# Mutating an antibody Fv against a Bradyrhizobium DUF1493 protein

The surface covered by the binder consisted of a helical stretch near the start of the target chain, the loop that follows it, and a small part of a later helix. The target was a DUF1493 family protein from Bradyrhizobium, and the binder was an antibody Fv. None of these binders was made or assayed, and all structures and binding outcomes were computed.

Target sequence: MADIDDAELLESLLSFVQTETLTRRQIILATDIARDLGVDGDDAHEFICRFADQFKVDMSEFDFDMYFGGEGFDLVGLIKSLVVGRSTKAPMTVELLFRAAKQGRWPRHSVA

Starting heavy and light chains: VH: QVQLVQSGAEVKKPGESVKVSCKASGYTFTVNYIHWVRQAPGQGLEWMGWILMNNGNTQYNEKFKGRVTITADKSTSTAYMELSSLRSEDTAVYYCARFDYAFHYWGQGTTVTVSS VL: DIQMTQSPSSLSASVGDRVTITCKASQNIDYYLAWYQQKPGKAPKLLISSASDLQSGVPSRFSGSGSGTDFTLTISSLQPEDFATYFCQQLYSELSTFGQGTKVEIK

Predicted complex (target, then binder):
Amino acid sequence: MADIDDAELLESLLSFVQTETLTRRQIILATDIARDLGVDGDDAHEFICRFADQFKVDMSEFDFDMYFGGEGFDLVGLIKSLVVGRSTKAPMTVELLFRAAKQGRWPRHSVA
Amino acid sequence: QVQLVQSGAEVKKPGESVKVSCKASGYTFTVNYIHWVRQAPGQGLEWMGWILMNNGNTQYNEKFKGRVTITADKSTSTAYMELSSLRSEDTAVYYCARFDYAFHYWGQGTTVTVSS
Amino acid sequence: DIQMTQSPSSLSASVGDRVTITCKASQNIDYYLAWYQQKPGKAPKLLISSASDLQSGVPSRFSGSGSGTDFTLTISSLQPEDFATYFCQQLYSELSTFGQGTKVEIK
């Protein structure tokens, strides 16, 4: 069960995402900032900067290239790439943003 | 288990208003959009609007232009749809539905009959 | 507004027939399309989300395809319980819209 602070944080985050992307799409926890809302390039840099500033998030562990840029194939088109161990861009979901805002620090992505 | 339970059938006269409730239960902490959809007898589905239960934000189909008001009571997890200045063509079954990529969960429907 | 046009509006078919229903969007909606089945007196039931994702508990004879503006629902071998009305819905915009429906009747 989420506490009162979590509910208020989620409301603030939803408002932020709606305001910064001007999306005509409904936003849920699984919404991908890049794929679903079309945030890329310079807009992606600005989005992240504003997110970090508004939610006071330490971005020292953030890796922009993990989430944005590069060639855009779906996983079906990259089956051969999976055989050689390559990965696609990680999704930047609303849930990930919520976790970062709650912790005050961007989550470390470890190489397994 | 997510459930949407709606208030009972209504019989109204032209010019009156109707307010239909939709109580949502069985979900965890999430983003919760409740949509309203109506269906006139023998007709298709007509989207009316939505409310984001988390913050009360709404959007409406322009067709209903000031006649529909969607509200929520977070303490009871209940959404409301009020349609004013009723006309005979507003006779329909009114549904609430919860958005999660699509409308996975629907209320049972509320029949509103508008007759003189 | 994004308009959704279904074809046909009705059809007659026999058990075992292959049934194809199409849905055309007035603009690119990527894959943000759902298909519903509705029987008289009941709320709609979700069959397919995201154009092609079959919902849990929905028989594999149902399939969806397409992206962009042109979408298809296929029933590979019609069963008695499949006589119903089918609706598409765009979920690209927060201002969602439905197709007008396709009634599938027994021949």
């Amino acid at each position: 069960m989420a506490d009162i602070d979590d509910a208020e944080l989620l409301e603030s985050l939803l408002s932020f995402v709606q305001t910064e992307t001007l999306t005509r799409r409904q936003i849920i926890l699984a919404t991908d900032i890049a794929r679903d809302l079309g945030v890329d390039g310079d807009d992606a840099h600005e989005f992240i900067c504003r997110f970090a500033d508004q939610f006071k998030v330490d971005m020292s562990e953030f890796d922009f290239d993990m989430y944005f840029g590069g060639e855009g194939f779906d996983l079906v088109g990259l089956i051969k790439s999976l055989v050689v161990g390559r990965s696609t861009k990680a999704p930047m979901t609303v849930e990930l943003l919520f976790r970062a805002a709650k912790q005050g620090r961007w989550p470390r992505h470890s190489v397994a | 288990q997510v459930q949407l339970v709606q208030s009972g059938a209504e019989v109204k006269k032209p010019g009156e208003s109707v307010k239909v409730s939709c109580k949502a239960s069985g979900y965890t902490f999430t983003v919760n959009y409740i949509h309203w959809v109506r269906q006139a007898p023998g007709q298709g589905l007509e989207w009316m609007g939505w409310i984001l239960m988390n913050n009360g934000n709404t959007q409406y189909n322009e067709k209903f232009k000031g006649r529909v008001t969607i509200t929520a009571d977070k303490s009871t997890s209940t959404a409301y749809m009020e349609l004013s200045s009723l006309r005979s063509e507003d006779t329909a079954v009114y549904y609430c539905a919860r958005f999660d990529y699509a409308f996975h969960y629907w209320g049972q429907g509320t029949t509103v009959t508008v007759s003189s | 507004d994004i308009q959704m046009t279904q074809s046909p509006s009705s059809l007659s078919a026999s058990v075992g027939d292959r049934v194809t229903i199409t849905c055309k969007a007035s603009q690119n909606i990527d894959y943000y399309l759902a298909w519903y089945q509705q029987k008289p007196g009941k709320a709609p039931k979700l069959l397919i989300s995201s154009a092609s994702d079959l919902q849990s508990g929905v028989p594999s004879r149902f399939s969806g395809s397409g992206s962009g503006t042109d979408f298809t629902l296929t029933i590979s071998s019609l069963q008695p319980e499949d006589f119903a009305t089918y609706f598409c819905q765009q979920l690209y915009s927060e201002l969602s819209t439905f197709g007008q429906g396709t009634k599938v009747e027994i021949k």

Residues were numbered sequentially along each chain, not by an antibody convention. Each candidate was built on and compared with the reference, the best design up to that point.

## 1. Heavy Y33L and light Y32R

With heavy Y33L and light Y32R, predicted binding trailed far behind that of the reference. Heavy Y33, in CDR-H1, had rested against target Q26 and I27 and hydrogen-bonded to the I27 backbone. Light Y32, in CDR-L1, had lain against target R25 and hydrogen-bonded to D36. The candidate could not be placed reliably, but leucine offers no side-chain hydrogen bond, and arginine might have been repelled by target R25.

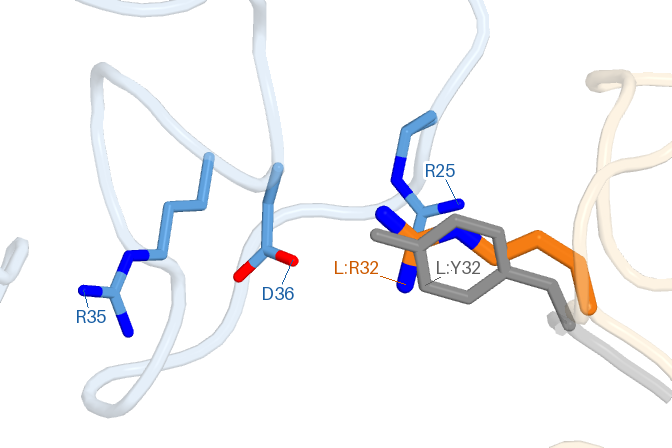
Light Y32R overlaid on the reference pose near target R25, R35 and D36, with the old side chain gray, the new one orange and target residues blue. Each close-up shows one of several predicted models, with close polar atoms joined by dashes; the text follows the consensus of the predictions, so the two can differ.

## 2. Light Y32P and light S93T

Taken together, light Y32P and S93T appeared strongly to disfavor modelled binding. Light S93, in CDR-L3, had no persistent target contact, whereas light Y32 had touched target R25 and D36. Proline may have distorted CDR-L1, although no dependable pose emerged to test this.

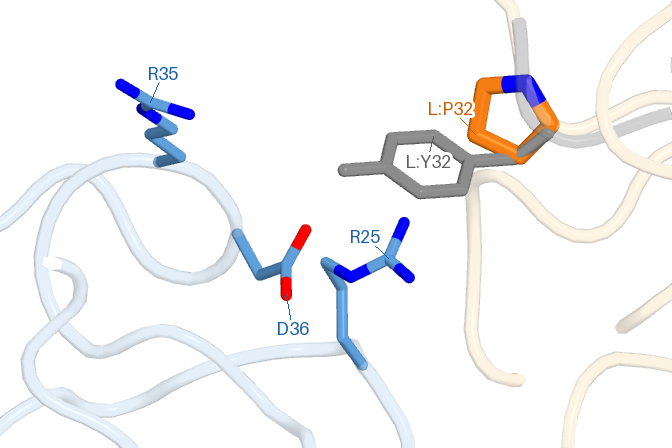
Light Y32P overlaid on the reference pose near target R25, R35 and D36.

## 3. Heavy V31I and light Y32V

Heavy V31I and light Y32V were predicted to make the Fv bind better, and became part of the reference. In CDR-H1, heavy I31 kept the valine's contacts with target L10, L14, I28 and L29 and also reached I27, plausibly filling this hydrophobic patch more fully. Light V32 still touched target R25 but could not bond to D36. Heavy Y101 gained hydrogen bonds to target D36 and the A30 backbone, while heavy Y33 lost its bond to target I27. Neither mutation could be credited alone.

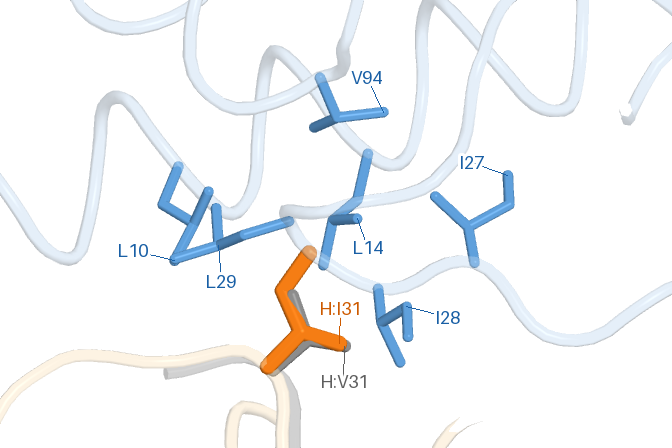
Heavy V31I among target L10, L14, I27, I28, L29 and V94.

## 4. Heavy Y33L and light Y31Q

Heavy Y33L with light Y31Q rendered the binder far less potent in the prediction. Heavy Y33 had been lying against target Q26, and light Y31, in CDR-L1, had hydrogen-bonded to the backbone of target R35. No trustworthy pose was obtained. Heavy L33 had now fared badly with different partners, suggesting that an aromatic ring mattered there.

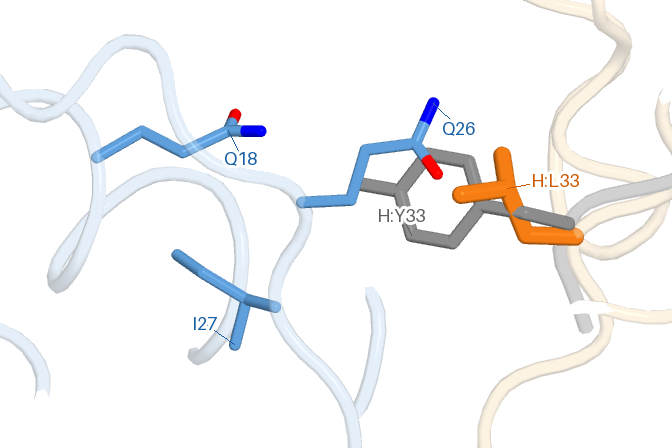
Heavy Y33L overlaid on the reference pose near target Q18, Q26 and I27.

## 5. Heavy F29Y and heavy Y33T

Computed binding by the heavy F29Y and Y33T variant fell well short of the reference. Heavy F29, in CDR-H1, had nestled against target D6, A7, L10 and F98, a mostly nonpolar site that might resist a hydroxyl. Threonine also removed the ring lying against target Q26. The pose was too uncertain to distinguish these explanations.

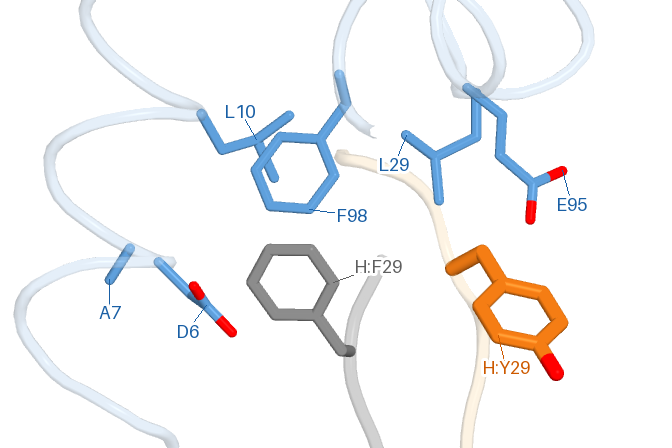
Heavy F29Y overlaid on the reference pose near target D6, A7, L10, L29, E95 and F98.

## 6. Heavy Y33W and heavy H35N

As a pair, heavy Y33W and H35N appeared to favor predicted binding, and both were carried forward. Heavy W33 covered target Q26 and I27 and restored the hydrogen bond to the I27 backbone, a role suited to a broad ring bearing an NH donor. Nearby in CDR-H1, heavy N35 preserved the histidine's bond to target Q26, and its smaller size may have left room for the tryptophan. Heavy N54 gained contact with target L14, while heavy Y101 lost its bonds to target A30 and D36.

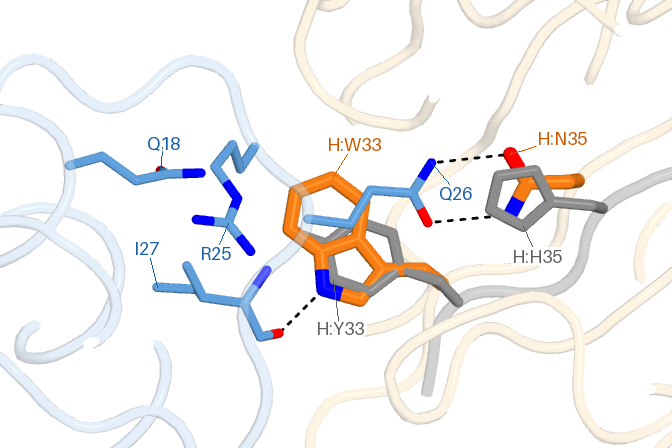
Heavy Y33W and H35N beside target Q18, R25, Q26 and I27.

## 7. Heavy W50Q and heavy Y101W

Heavy W50Q and Y101W were expected to make the Fv bind much worse. Heavy W50, in CDR-H2, had flanked target Q26, and heavy Y101, in CDR-H3, had touched target I28. Either losing the first ring or enlarging the second might have spoiled the fit around the target loop, but the candidate had no reliable placement.

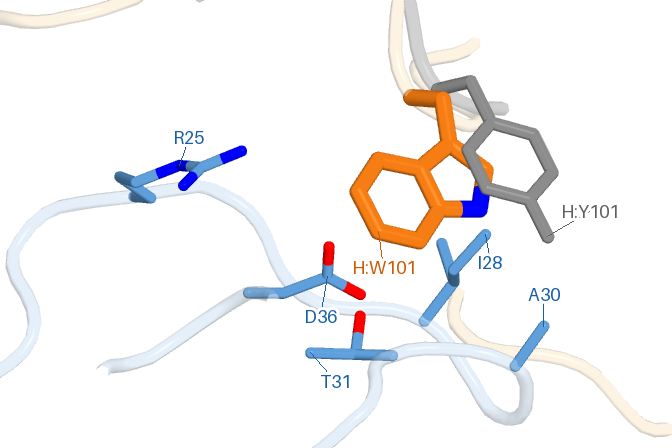
Heavy Y101W overlaid on the reference pose near target R25, I28, A30, T31 and D36.

## 8. Heavy N35H and heavy Y101D

Heavy N35H with Y101D left the binder much less potent by computation. Heavy N35 had bonded to target Q26, and heavy Y101 had covered target I28. Histidine had served earlier, though beside heavy Y33 rather than W33, while aspartate would set a charge against a hydrophobic side chain. With the pose unresolved, crowding and charge both remained possible causes.

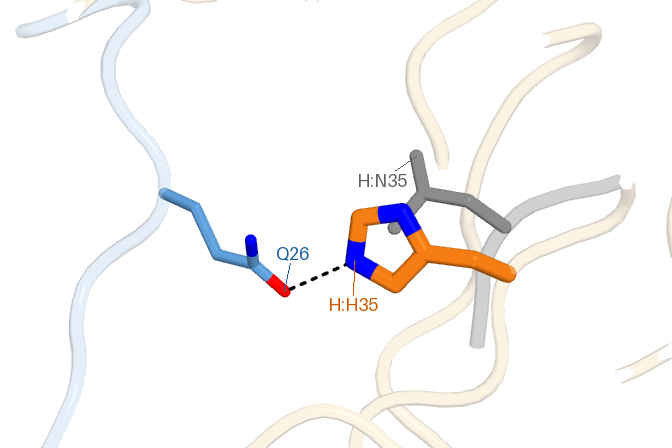
Heavy N35H beside target Q26.

## 9. Heavy N54V and light E94I

For heavy N54V with light E94I, predicted binding lagged far behind the reference. Heavy N54, in CDR-H2, had touched target L14, and light E94, in CDR-L3, had lain against target R24. No credible pose was found. Isoleucine removed a negative charge near that arginine, and valine may have strained a turn better suited to asparagine.

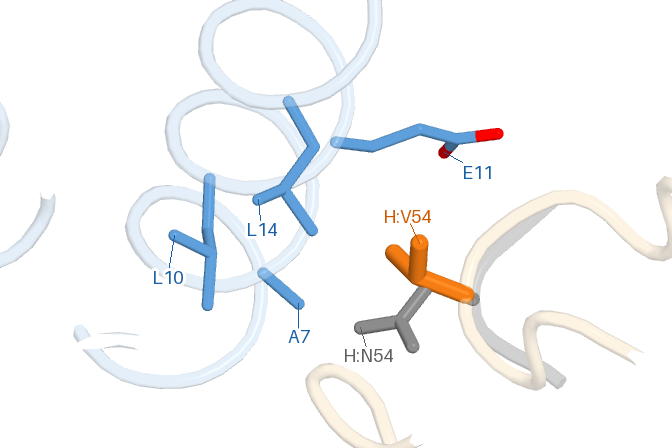
Heavy N54V near target A7, L10, E11 and L14.

## 10. Heavy F99Y and heavy Y101H

Taken together, heavy F99Y and Y101H appeared binding-neutral in the model and were not adopted. In CDR-H3, heavy Y99 retained the contacts with target Q26 and I28, and heavy H101 still touched I28. Only the contact of heavy F29 with target A2 disappeared. Both positions remained aromatic, which probably preserved the fit.

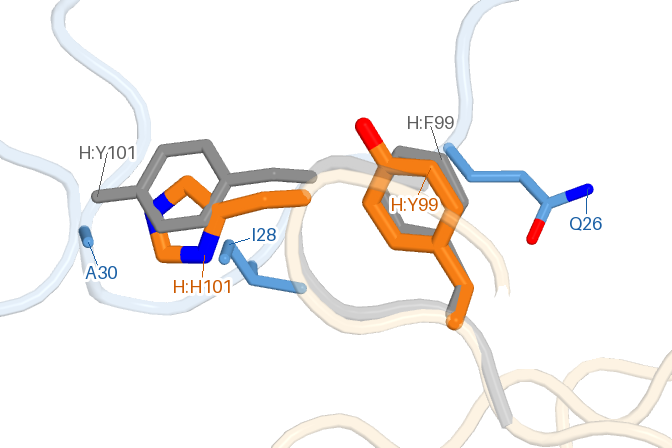
Heavy F99Y and Y101H beside target Q26, I28 and A30.

## 11. Heavy F29Y and heavy Y101F

Heavy F29Y and Y101F were predicted to make the Fv bind worse. Heavy F101 stayed against target I28, but heavy Y29 touched only target A7, giving up the phenylalanine's contacts with A2, D6, L10 and F98. Heavy I31 also lost target I27. These shifts pointed toward a poorly accommodated hydroxyl at heavy position 29, though that mutation was not isolated.

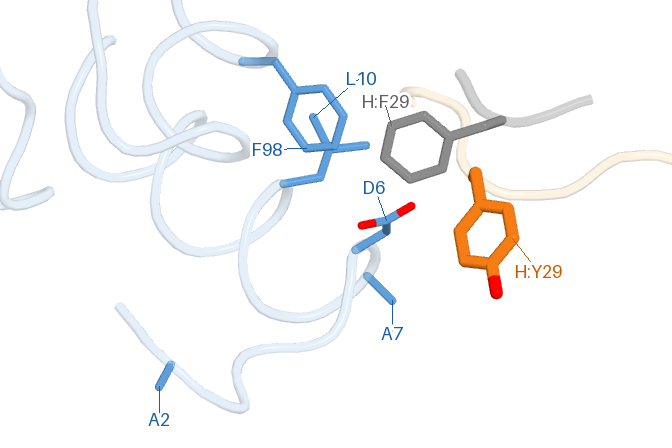
Heavy F29Y near target A2, D6, A7, L10 and F98.

## 12. Heavy I31V and light V32Y

The reversions heavy I31V and light V32Y rendered the binder less potent in the prediction. Heavy V31 no longer reached target I27. Light Y32 formed hydrogen bonds with target R25 and D36, while light Y31 lost its bond to the target R35 backbone and heavy L52 met target L14. The result agreed with candidate 3 and suggested that the tyrosine's polar contacts did not repay what was lost.

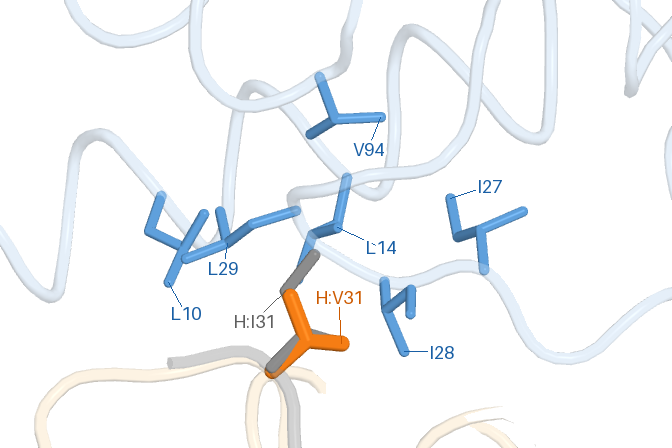
Heavy I31V among target L10, L14, I27, I28, L29 and V94.

## 13. Heavy D100E and light Y31N

Modelled binding by the heavy D100E and light Y31N variant resembled that of the reference, which was retained. Heavy D100, in CDR-H3, had only grazed target I28, and light Y31 had bonded to the target R35 backbone. Neither replacement made a lasting contact. Heavy I31 lost target I27 and light V32 lost target R25, but CDR-H2 may have compensated: heavy W50 met target R24, heavy L52 met target L14, and heavy N55 bonded to target S15.

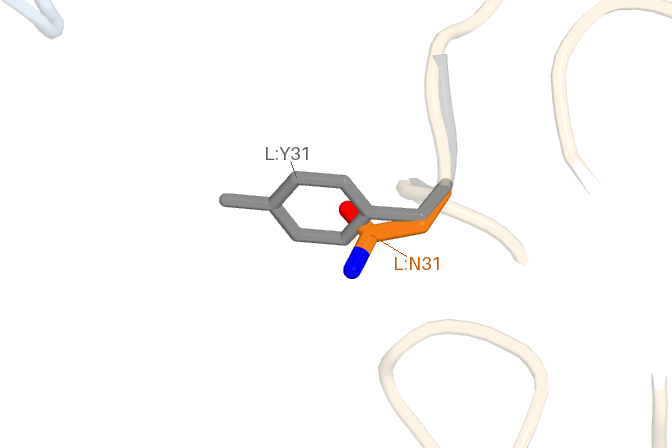
Light Y31N, with the reference overlaid on the new pose and no target residue close enough to be drawn.

## 14. Heavy N55K and light L91N

In combination, heavy N55K and light L91N appeared heavily to disfavor computed binding. In CDR-H2, heavy K55 settled against target E11, which the asparagine had only brushed, but formed no salt bridge. Light N91, in CDR-L3, grazed target R25 as the leucine had. The light Y92 backbone gained a bond to target R25, while light Y31 and V32 lost their contacts. These modest changes did not explain so large a decline.

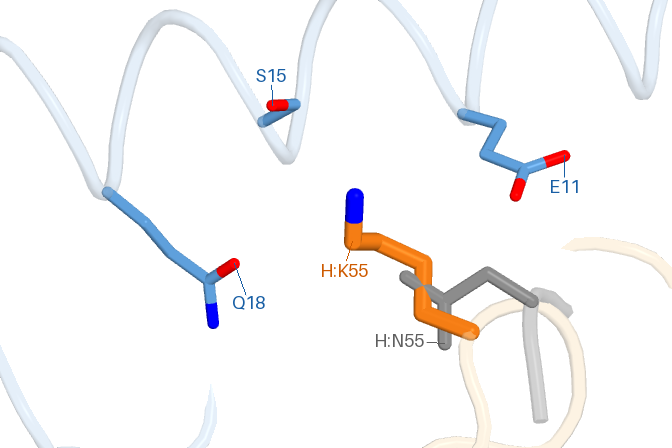
Heavy N55K near target E11, S15 and Q18.

## 15. Heavy Y101H and light Y31N

Heavy Y101H and light Y31N were predicted to make the Fv bind better, and this candidate became the reference. Heavy H101 kept the contact with target I28, whereas light N31 gave up the bond to target R35. Heavy L52 met target L14, and heavy N55 hydrogen-bonded to target S15 and Q18. Contacts of heavy F29, heavy I31 and light V32 with target A2, I27 and R25, respectively, were lost. Each mutation had appeared earlier in a neutral pair, so the gain may have depended on their combination seating CDR-H2 more closely on the helix.

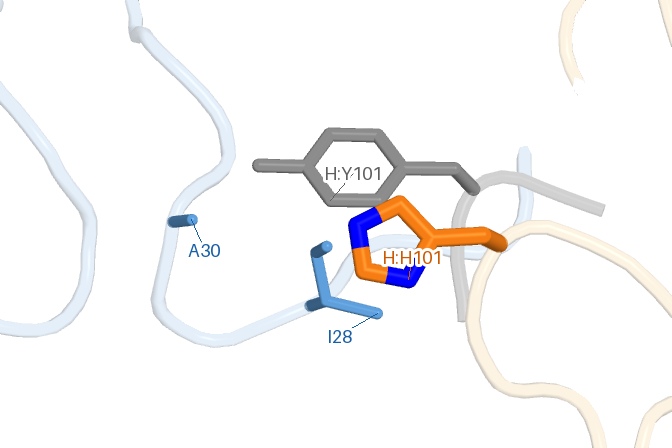
Heavy Y101H beside target I28 and A30.

## 16. Heavy F29G and heavy N54F

Heavy F29G with N54F rendered the binder far less potent in the model. Glycine abandoned the contacts with target D6, A7, L10 and F98. Heavy F54 kept target L14 and added E11, but the salt bridge between heavy framework K74 and target E11 disappeared, as did the contact of heavy I31 with target L29. The emptied hydrophobic site and the broken ion pair could both have contributed.

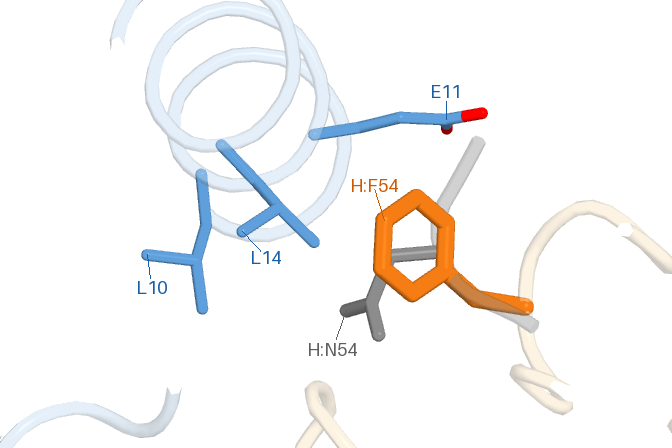
Heavy N54F near target L10, E11 and L14.

## The final design and the preferences of the target

Candidate 15 was the best overall, with a confidently modelled interface and predicted binding far above that of the starting design. It carried heavy V31I, Y33W, H35N and Y101H, together with light Y31N and Y32V.

Final heavy and light chains: VH: QVQLVQSGAEVKKPGESVKVSCKASGYTFTINWINWVRQAPGQGLEWMGWILMNNGNTQYNEKFKGRVTITADKSTSTAYMELSSLRSEDTAVYYCARFDHAFHYWGQGTTVTVSS VL: DIQMTQSPSSLSASVGDRVTITCKASQNIDNVLAWYQQKPGKAPKLLISSASDLQSGVPSRFSGSGSGTDFTLTISSLQPEDFATYFCQQLYSELSTFGQGTKVEIK

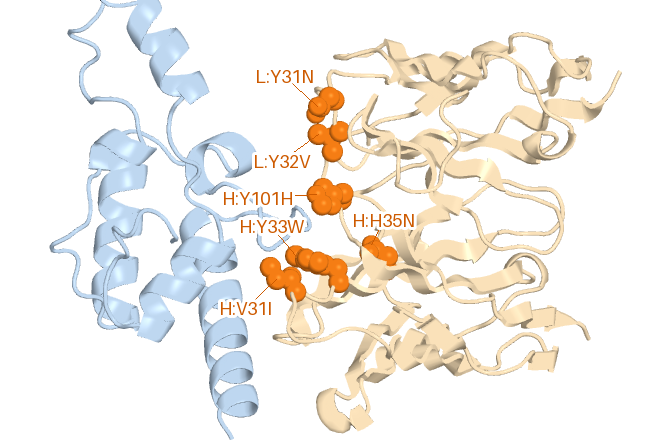
The final complex, with the target pale blue, the binder pale orange and side chains that differ from the start shown as orange spheres.

Because mutations came in pairs, individual preferences remained inferences. The predictions favored an interface carried by the heavy chain, with phenylalanine at heavy 29 against target L10 and F98, and isoleucine at heavy 31 among target L10, L14, I28 and L29. Around target Q26 and I27, they favored a hydrogen-bonding aromatic at heavy 33, a small polar partner at heavy 35 and tryptophan at heavy 50. Moderately sized rings at heavy 99 and 101 suited target I28.

Along the helix, the favored design placed heavy L52 and N54 against target L14, heavy N55 and N57 in hydrogen bonds to target S15 or Q18, and heavy K74 opposite target E11. The light chain contributed mainly E94 beside target R24, and its CDR-L1 tyrosines appeared dispensable.

The predictions argued against tyrosine or glycine at heavy 29, nonaromatic residues at heavy 33, hydrophobic replacements at heavy 54, aspartate or tryptophan at heavy 101, and arginine or proline at light 32.